How does a small helical protein grip a surface that mixes greasy side chains, positive charges and long stretches of loop? The hydrophobic groups need covering, yet any polar group covered along with them gives up water and needs a new partner. That was the problem posed by this site on an HNH endonuclease from Chloroflexota, possibly one domain of a larger protein.

The target sequence: MKFKLIRPTLETPFHIDWAWFDRNHLNAESFVRGQLCYSCHQRFEKGLAVEEVDHIDPETGEVIRMDSLRESILAHCQMQPDYLAPDVPVMQAILRVFLANNNQPLTAVGLSQRLRRSDAETLLRLLTASGVQNGVVPVKL

The starting design, a 93-residue minibinder: SNEYIIMGVEFKSEEDLRSFYEFVQEVSEEYFSKGMSADQVIEIFYQLLSLQEGISEEDIEKLVEIFKKYVEVGGGEPAFESFEEFVAYMRSQ

The two are predicted to dock like this:
């Protein structure tokens, strides 16, 4: 086998690698809590439990098990008009895009289309220039 | 049998092992020159291995351990003067 330095391109899909948090001794739950909208954040502060819940895919009707933090983002936070507003720091906004789409892979082009505030080449540079941030990494082949 | 077993990873040929050494050197030079910490460069090495075809997760973990030793020896600079020195060091680990 021959090893080659393959750098991410505009065609490279990215996603959140949850194992990255473990490798770096970071609490993934805290990162997800930070992406709740104000009202959902208040609900969890007032005692809504972080537990596994059913999420019904609105397109297929399929029931998916996930934690209540991620379900709150999918069912509510992502629909708030300020969720991806330009005053959200760009790396935080990228994290929110992945949380809002249930961590489906996206290229820098796909991220640019959803954020509508930076072109794809700028986002690719941000994803690759300073090392891994917020667990956002290329999808393994 | 080929005796290109290093830290639990079997390379099929000397050419494959030399390719890995070159890759280690390239990644180290590229990312340390950008001022990244050792931990950042090691995570990038993991991700770049994940972009290679045909490497098991187990082998990725072992290859990352070899890279950690390389970084430990070099401290962000080239760790070895030759392929032969690299191989000899890693076999002693």
């Amino acid at each position: 086998m021959k090893f080659k330095l393959i750098r991410p391109t505009l065609e490279t899909p990215f996603h959140i690698d949850w194992a990255w948090f473990d490798r770096n001794h970071l609490n993934a739950e805290s990162f997800v809590r930070g992406q709740l909208c104000y009202s959902c954040h208040q609900r969890f502060e007032k005692g809504l439990a972080v537990e596994e819940v059913d999420h019904i895919d609105p397109e297929t009707g399929e029931v998916i098990r996930m934690d209540s933090l991620r379900e709150s983002i999918l069912a509510h936070c992502q629909m708030q008009p300020d969720y991806l507003a330009p005053d959200v720091p760009v790396m935080q906004a990228i994290l929110r895009v992945f949380l809002a789409n249930n961590n489906q892979p996206l290229t820098a082009v796909g991220l640019s289309q959803r954020l509508r505030r930076s072109d794809a080449e700028t986002l690719l540079r941000l994803l690759t220039a300073s090392g891994v941030q917020n667990g956002v990494v290329p999808v393994k082949l | 049998s080929n005796e290109y077993i290093i830290m639990g990873v079997e390379f099929k040929s000397e050419e494959d092992l030399r390719s890995f050494y070159e890759f280690v050197q390239e990644v180290s030079e590229e990312y340390f020159s950008k001022g990244m910490s050792a931990d950042q460069v090691i995570e990038i090495f993991y991700q770049l291995l994940s972009l290679q075809e045909g490497i098991s997760e187990e082998d990725i973990e072992k290859l990352v351990e070899i890279f950690k030793k390389y970084v430990e020896v070099g401290g962000g600079e080239p760790a070895f003067e030759s392929f032969e020195e690299f191989v000899a060091y890693m076999r002693s680990q």

All structures and binding effects here were computed, and none was measured.

At the start, the binder's first helix lay along the target's N-terminal loop, and binder F11, F20, F23, L49, I55 and L63 gathered around target F3. The second helix reached target W20, R23 and the region from S130 onward. Every mutation was made in the binder and compared with the current lead, initially this starting design.

## Trial 1: G54A

With G54A, predicted target engagement was comparable to that of the current lead. This loop glycine had only grazed target M1, and alanine made no lasting contact, so little changed at the interface.

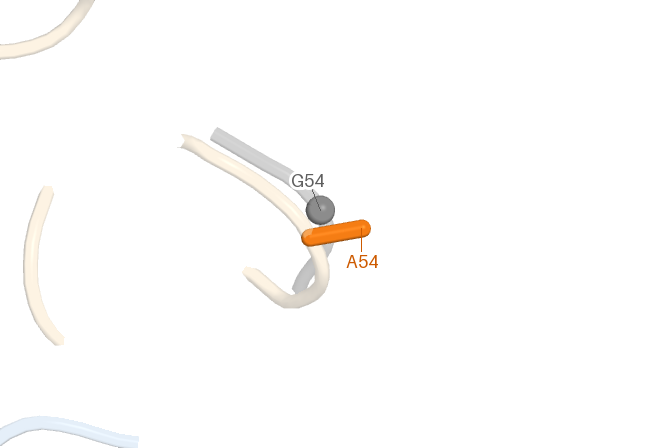
G54A, with no target residue near enough to draw; close-ups show old side chains in gray, new ones in orange and target residues in blue. Each close-up shows one of several predicted models, with close polar atoms joined by dashes; only those that persist from model to model count as bonds in the text.

## Trial 2: S19A and E57N

Together, S19A and E57N probably made no difference to modelled binding. In helix 1, S19 had touched target K2 and hydrogen-bonded to the backbone of F3, which alanine only brushed. In helix 3, N57 still rested against target K140 but lacked glutamate's salt bridge. Both polar links seemed dispensable.

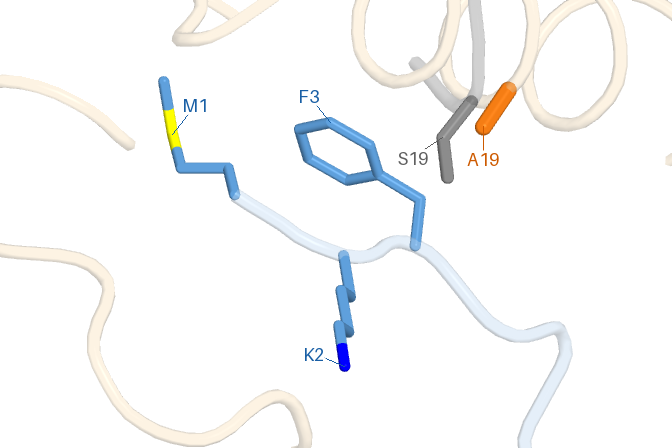
S19A beside target M1, K2 and F3.

## Trial 3: M36L

When introduced into this binder, M36L had essentially no predicted effect on binding. One hydrophobic loop residue replaced another, and both leaned on target S130.

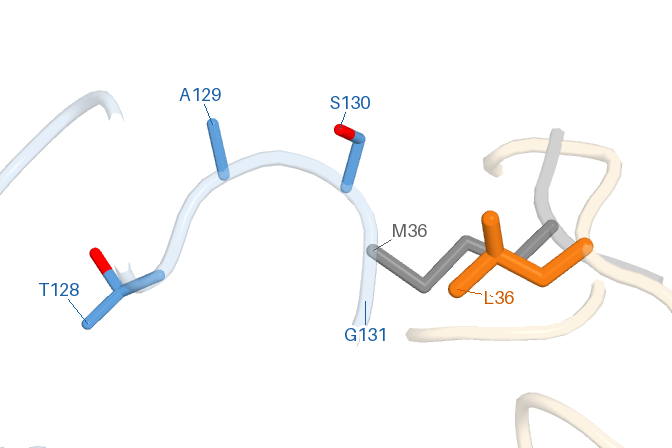
M36L beside target T128, A129, S130 and G131.

## Trial 4: E43D and I44R

Following E43D and I44R, the binder was predicted to bind far more strongly, and this became the current lead. Both positions sit in helix 2. The shorter D43 gave up glutamate's salt bridge to target R23, kept touching V132 and hydrogen-bonded to W20.

Next door, isoleucine had hardly reached target G131. Arginine hydrogen-bonded to the backbone of target L127 and S130 and lay against T128 and V132. Its long chain ends in several hydrogen-bond donors, a natural match for carbonyls exposed where a helix turns into a loop. Binder E26 also gained a salt bridge to target R7. This trial alone could not divide the credit between the mutations.

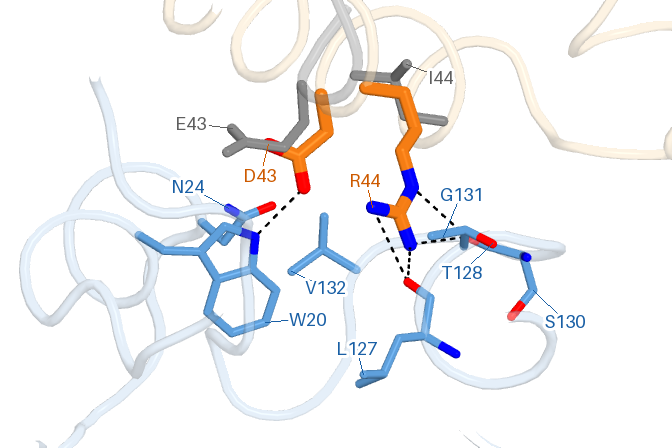
E43D and I44R among target W20, N24, L127, T128, S130, G131 and V132.

## Trial 5: Q52D

Q52D left modelled engagement comparable to the current lead's. The loop glutamine had hydrogen-bonded to the backbone of target K4, whereas the shorter aspartate only skimmed K2. Binder E30 and Y31 picked up target L5, perhaps offsetting this and other losses.

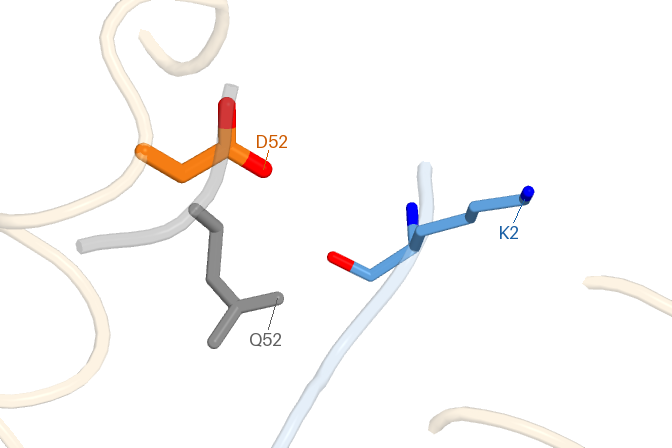
Q52D near target K2, with the old binder laid onto the new pose.

## Trial 6: D43E

D43E was predicted to make little difference to binding. Glutamate traded the hydrogen bond to target W20 for packing against it and restored the salt bridge to R23. Since this variant differed from the start only by I44R, the arginine appeared to account for most of the gain in trial 4. The current lead kept D43.

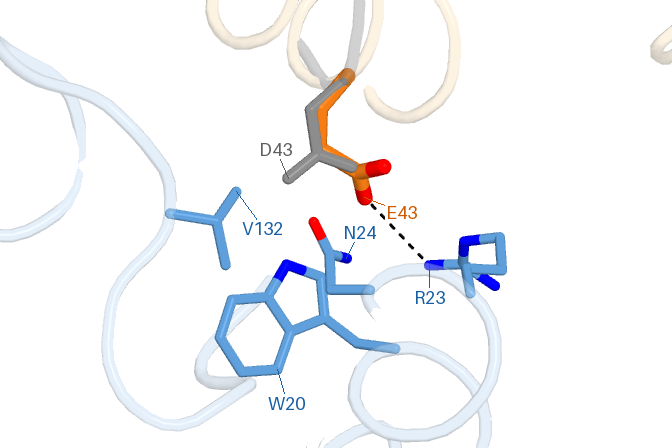
D43E beside target W20, R23, N24 and V132.

## Trial 7: F11I and E30V

Introduced together, F11I and E30V impaired predicted binding. In its loop, isoleucine lost phenylalanine's hold on target F3. In helix 1, valine could not replace the salt bridge from E30 to target R7, and only grazed L5 and R7. Either loss could have been responsible.

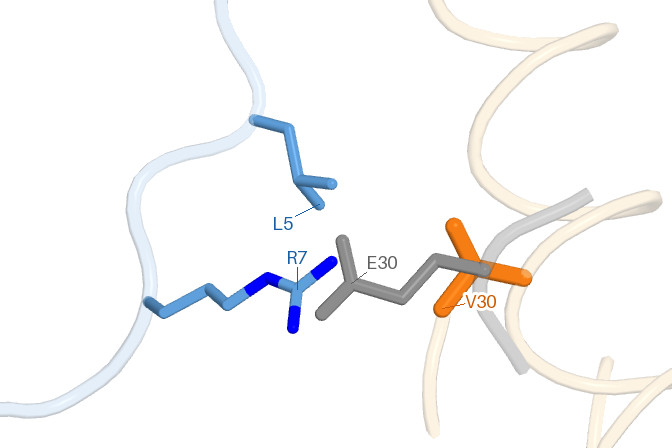
E30V beside target L5 and R7.

## Trial 8: R44H

Following R44H, the binder was expected to bind far more weakly. Histidine kept a hydrogen bond to the backbone of target S130 but lost the one to L127, along with the packing against T128 and V132. The short, mostly neutral ring apparently could not span the loop as arginine had.

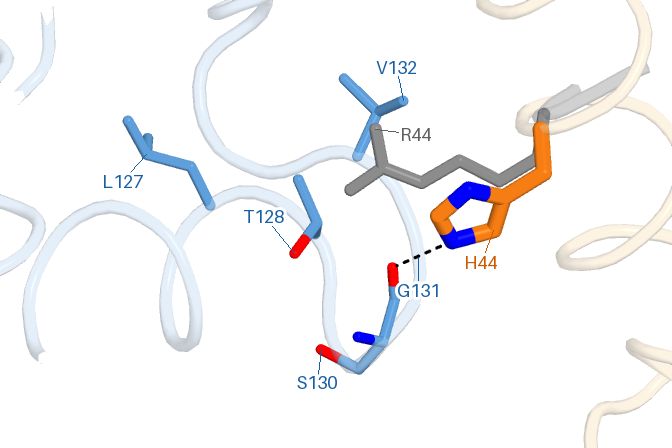
R44H beside target L127, T128, S130, G131 and V132.

## Trial 9: G54A

On this background, G54A improved computed engagement and joined D43 and R44 in the current lead. Neither glycine nor alanine held a steady contact with the target, so direct contacts did not explain the gain. Alanine restricts backbone freedom and may have settled the loop. Elsewhere, binder V27 and E30 met target L5, and binder L48 moved from L5 to I6.

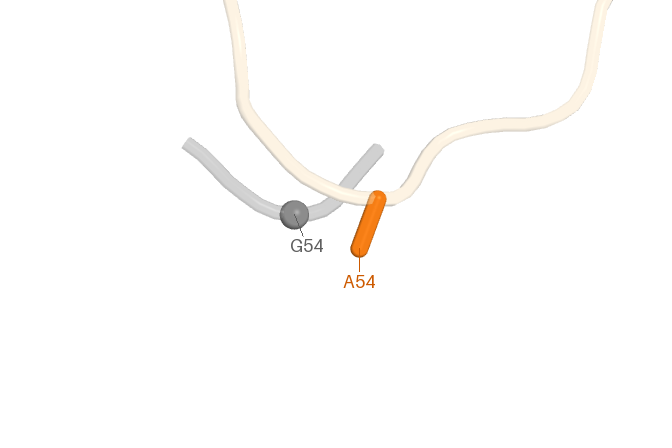
G54A, with no target residue close enough to be drawn.

## Trial 10: M36L

This time, M36L was expected to impair binding. Leucine kept the contact with target S130 and added G131, but helix 1 lost contacts with target L5 and the salt bridge from E26 to R7. There were gains at target T128 and K140 too, so the cause was unclear. A swap tolerated in trial 3 was now unfavorable.

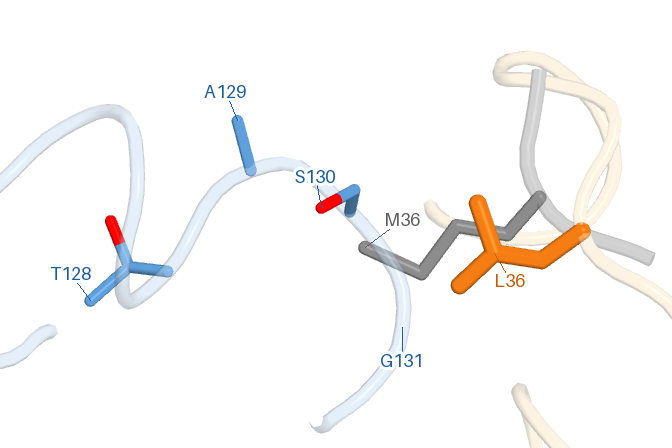
M36L next to target T128, A129, S130 and G131.

## Trial 11: D43E

When introduced into the current lead, D43E weakened predicted binding. As before, glutamate exchanged the hydrogen bond to target W20 for packing and a salt bridge to R23, but now binder L48 also lost target I6. The longer side chain may have suited this arrangement of helix 2 less well.

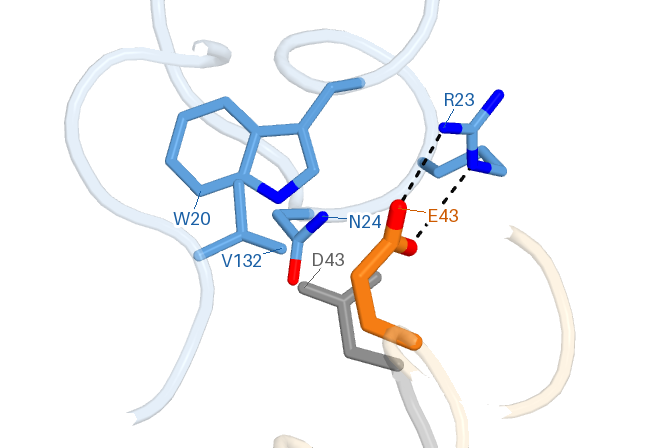
D43E next to target W20, R23, N24 and V132.

## Trial 12: D43W

Following D43W, predicted binding was far weaker. Aspartate had hydrogen-bonded to target W20 and touched V132; with tryptophan, the complex could not be modelled reliably, so no new contacts could be trusted. A bulky ring plausibly crowded a spot that had accepted both acids.

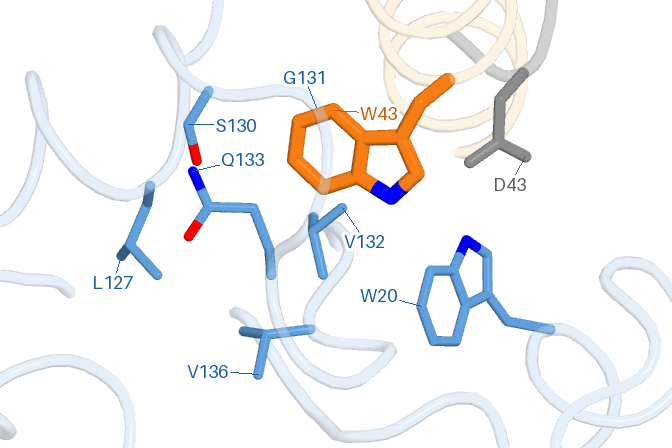
D43W with target W20, L127, S130, G131, V132, Q133 and V136.

## Trial 13: R44N

R44N sharply reduced modelled engagement. In the current lead, arginine hydrogen-bonded to the backbone of target L127, S130 and G131, whereas asparagine only brushed S130, G131 and V132. Like histidine, it can donate hydrogen bonds, which suggested that this position also needed arginine's reach, and perhaps its charge.

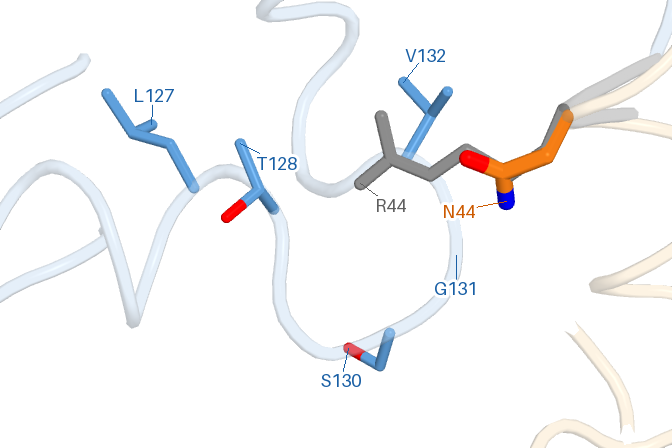
R44N beside target L127, T128, S130, G131 and V132.

## Trial 14: S19Y and Q52F

S19Y with Q52F was predicted to impair binding. Serine and glutamine had hydrogen-bonded to the backbone of target F3 and K4, respectively. The aromatic pair adopted a different pose, with Y19 touching target L5 and hydrogen-bonding to R7, and F52 lying against L5, I6 and R7. Smaller replacements had been tolerated at both positions, so added bulk was a likelier cause than the lost bonds.

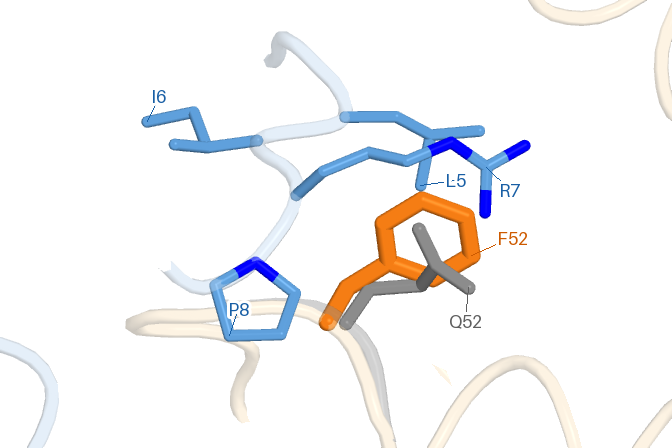
Q52F near target L5, I6, R7 and P8, with the old binder laid onto the new pose.

## Trial 15: F20P and L51I

Introduced together, F20P and L51I weakened computed binding. Proline, which tends to disrupt helices, lost phenylalanine's contact with target F3. In helix 2, isoleucine kept target P138 but exchanged I6 and K140 for R7 and P8. The pose shifted, and binder F11 and D16 let go of target F3 and M1. Proline was the natural suspect, though it was never tested alone.

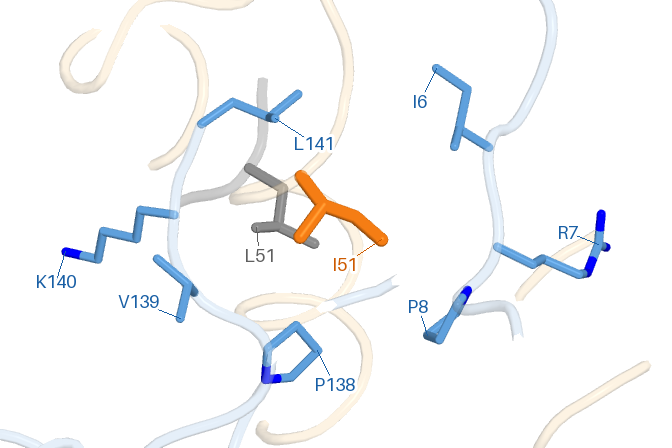
L51I among target I6, R7, P8, P138, V139, K140 and L141.

## Trial 16: A54E

Following A54E, the binder was expected to bind about as strongly as before. Neither residue made a lasting contact with the target. Both are less flexible in the backbone than glycine, consistent with an effect on loop shape. The current lead kept alanine.

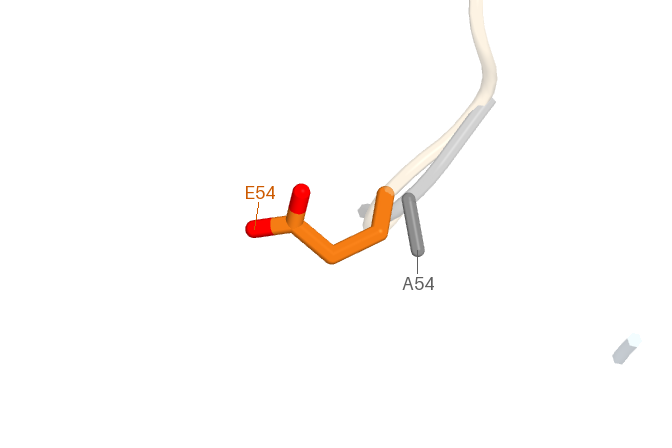
A54E, with no target residue within drawing range.

## Trial 17: Q40T and Q47I

Q40T with Q47I reduced predicted engagement. Threonine only skimmed target S130 and G131, where Q40 had rested on G131. Isoleucine kept target V137 but lost P138, and binder D43 slipped off V132. These shorter, beta-branched residues may have fitted helix 2 less well, but their effects were not separated.

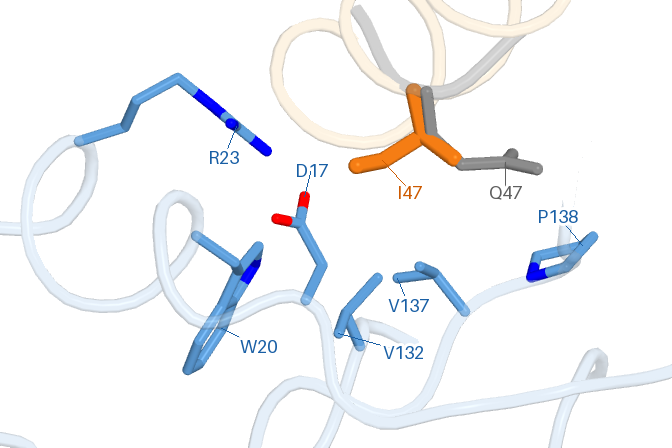
Q47I with target D17, W20, R23, V132, V137 and P138.

## Trial 18: L48Q

L48Q was predicted to improve binding, and it became the current lead. In helix 2, leucine had simply touched target I6. Glutamine lay against both L5 and I6 and hydrogen-bonded to the backbone of I6. Its amide could satisfy an exposed backbone group while its carbon chain still packed, which apparently outweighed the contacts that binder E26 and V27 lost.

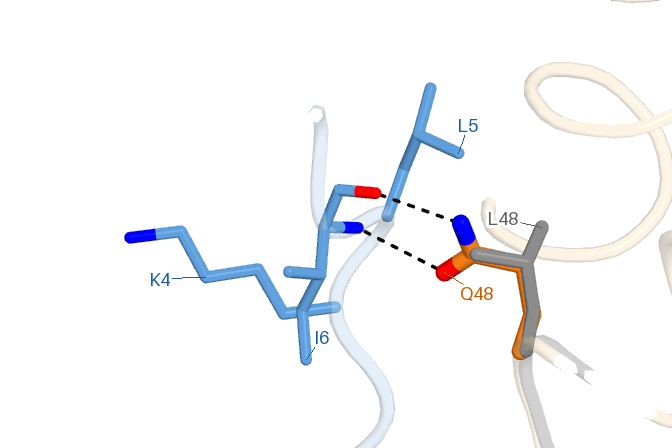
L48Q beside target K4, L5 and I6.

## What the predictions favored

The best design overall carried E43D, I44R, G54A and L48Q. It was predicted to bind far better than the start, with a confidently modelled interface.

The final sequence: SNEYIIMGVEFKSEEDLRSFYEFVQEVSEEYFSKGMSADQVIDRFYQQLSLQEAISEEDIEKLVEIFKKYVEVGGGEPAFESFEEFVAYMRSQ

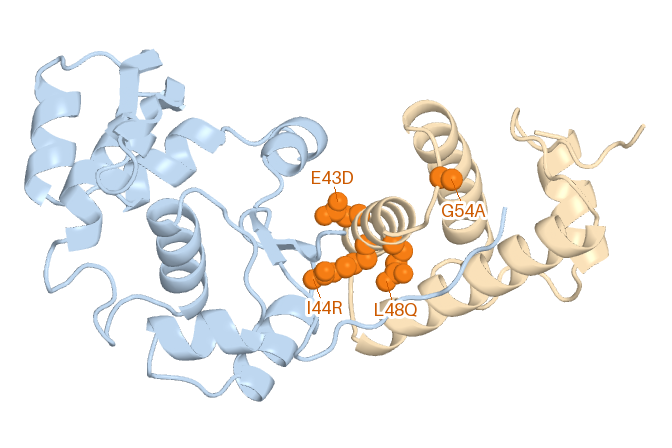
The whole final complex, with the target in pale blue, the binder in pale orange and side chains that differ from the start as orange spheres.

Above all, the predictions favored side chains that reached the target's exposed backbone: binder R44 at target L127 and S130, and binder Q48 at target I6. Beside them, a small acid at binder position 43 suited target W20. Alanine or glutamate served at position 54, away from the contact surface.

The favored design also kept binder F11, F20 and F23 in a hydrophobic cluster around target F3, binder E30 opposite target R7, and binder Q40 and Q47 along helix 2. Evidence for these was less direct, since they were mutated only in pairs or, for F23, not at all.

The predictions argued against shorter residues at binder position 44 and bulk at 43, and more tentatively against aromatics at both 19 and 52 or proline in helix 1. Even conservative swaps at 36 and 43 depended on the rest of the binder, so each was best judged on the design that would carry it.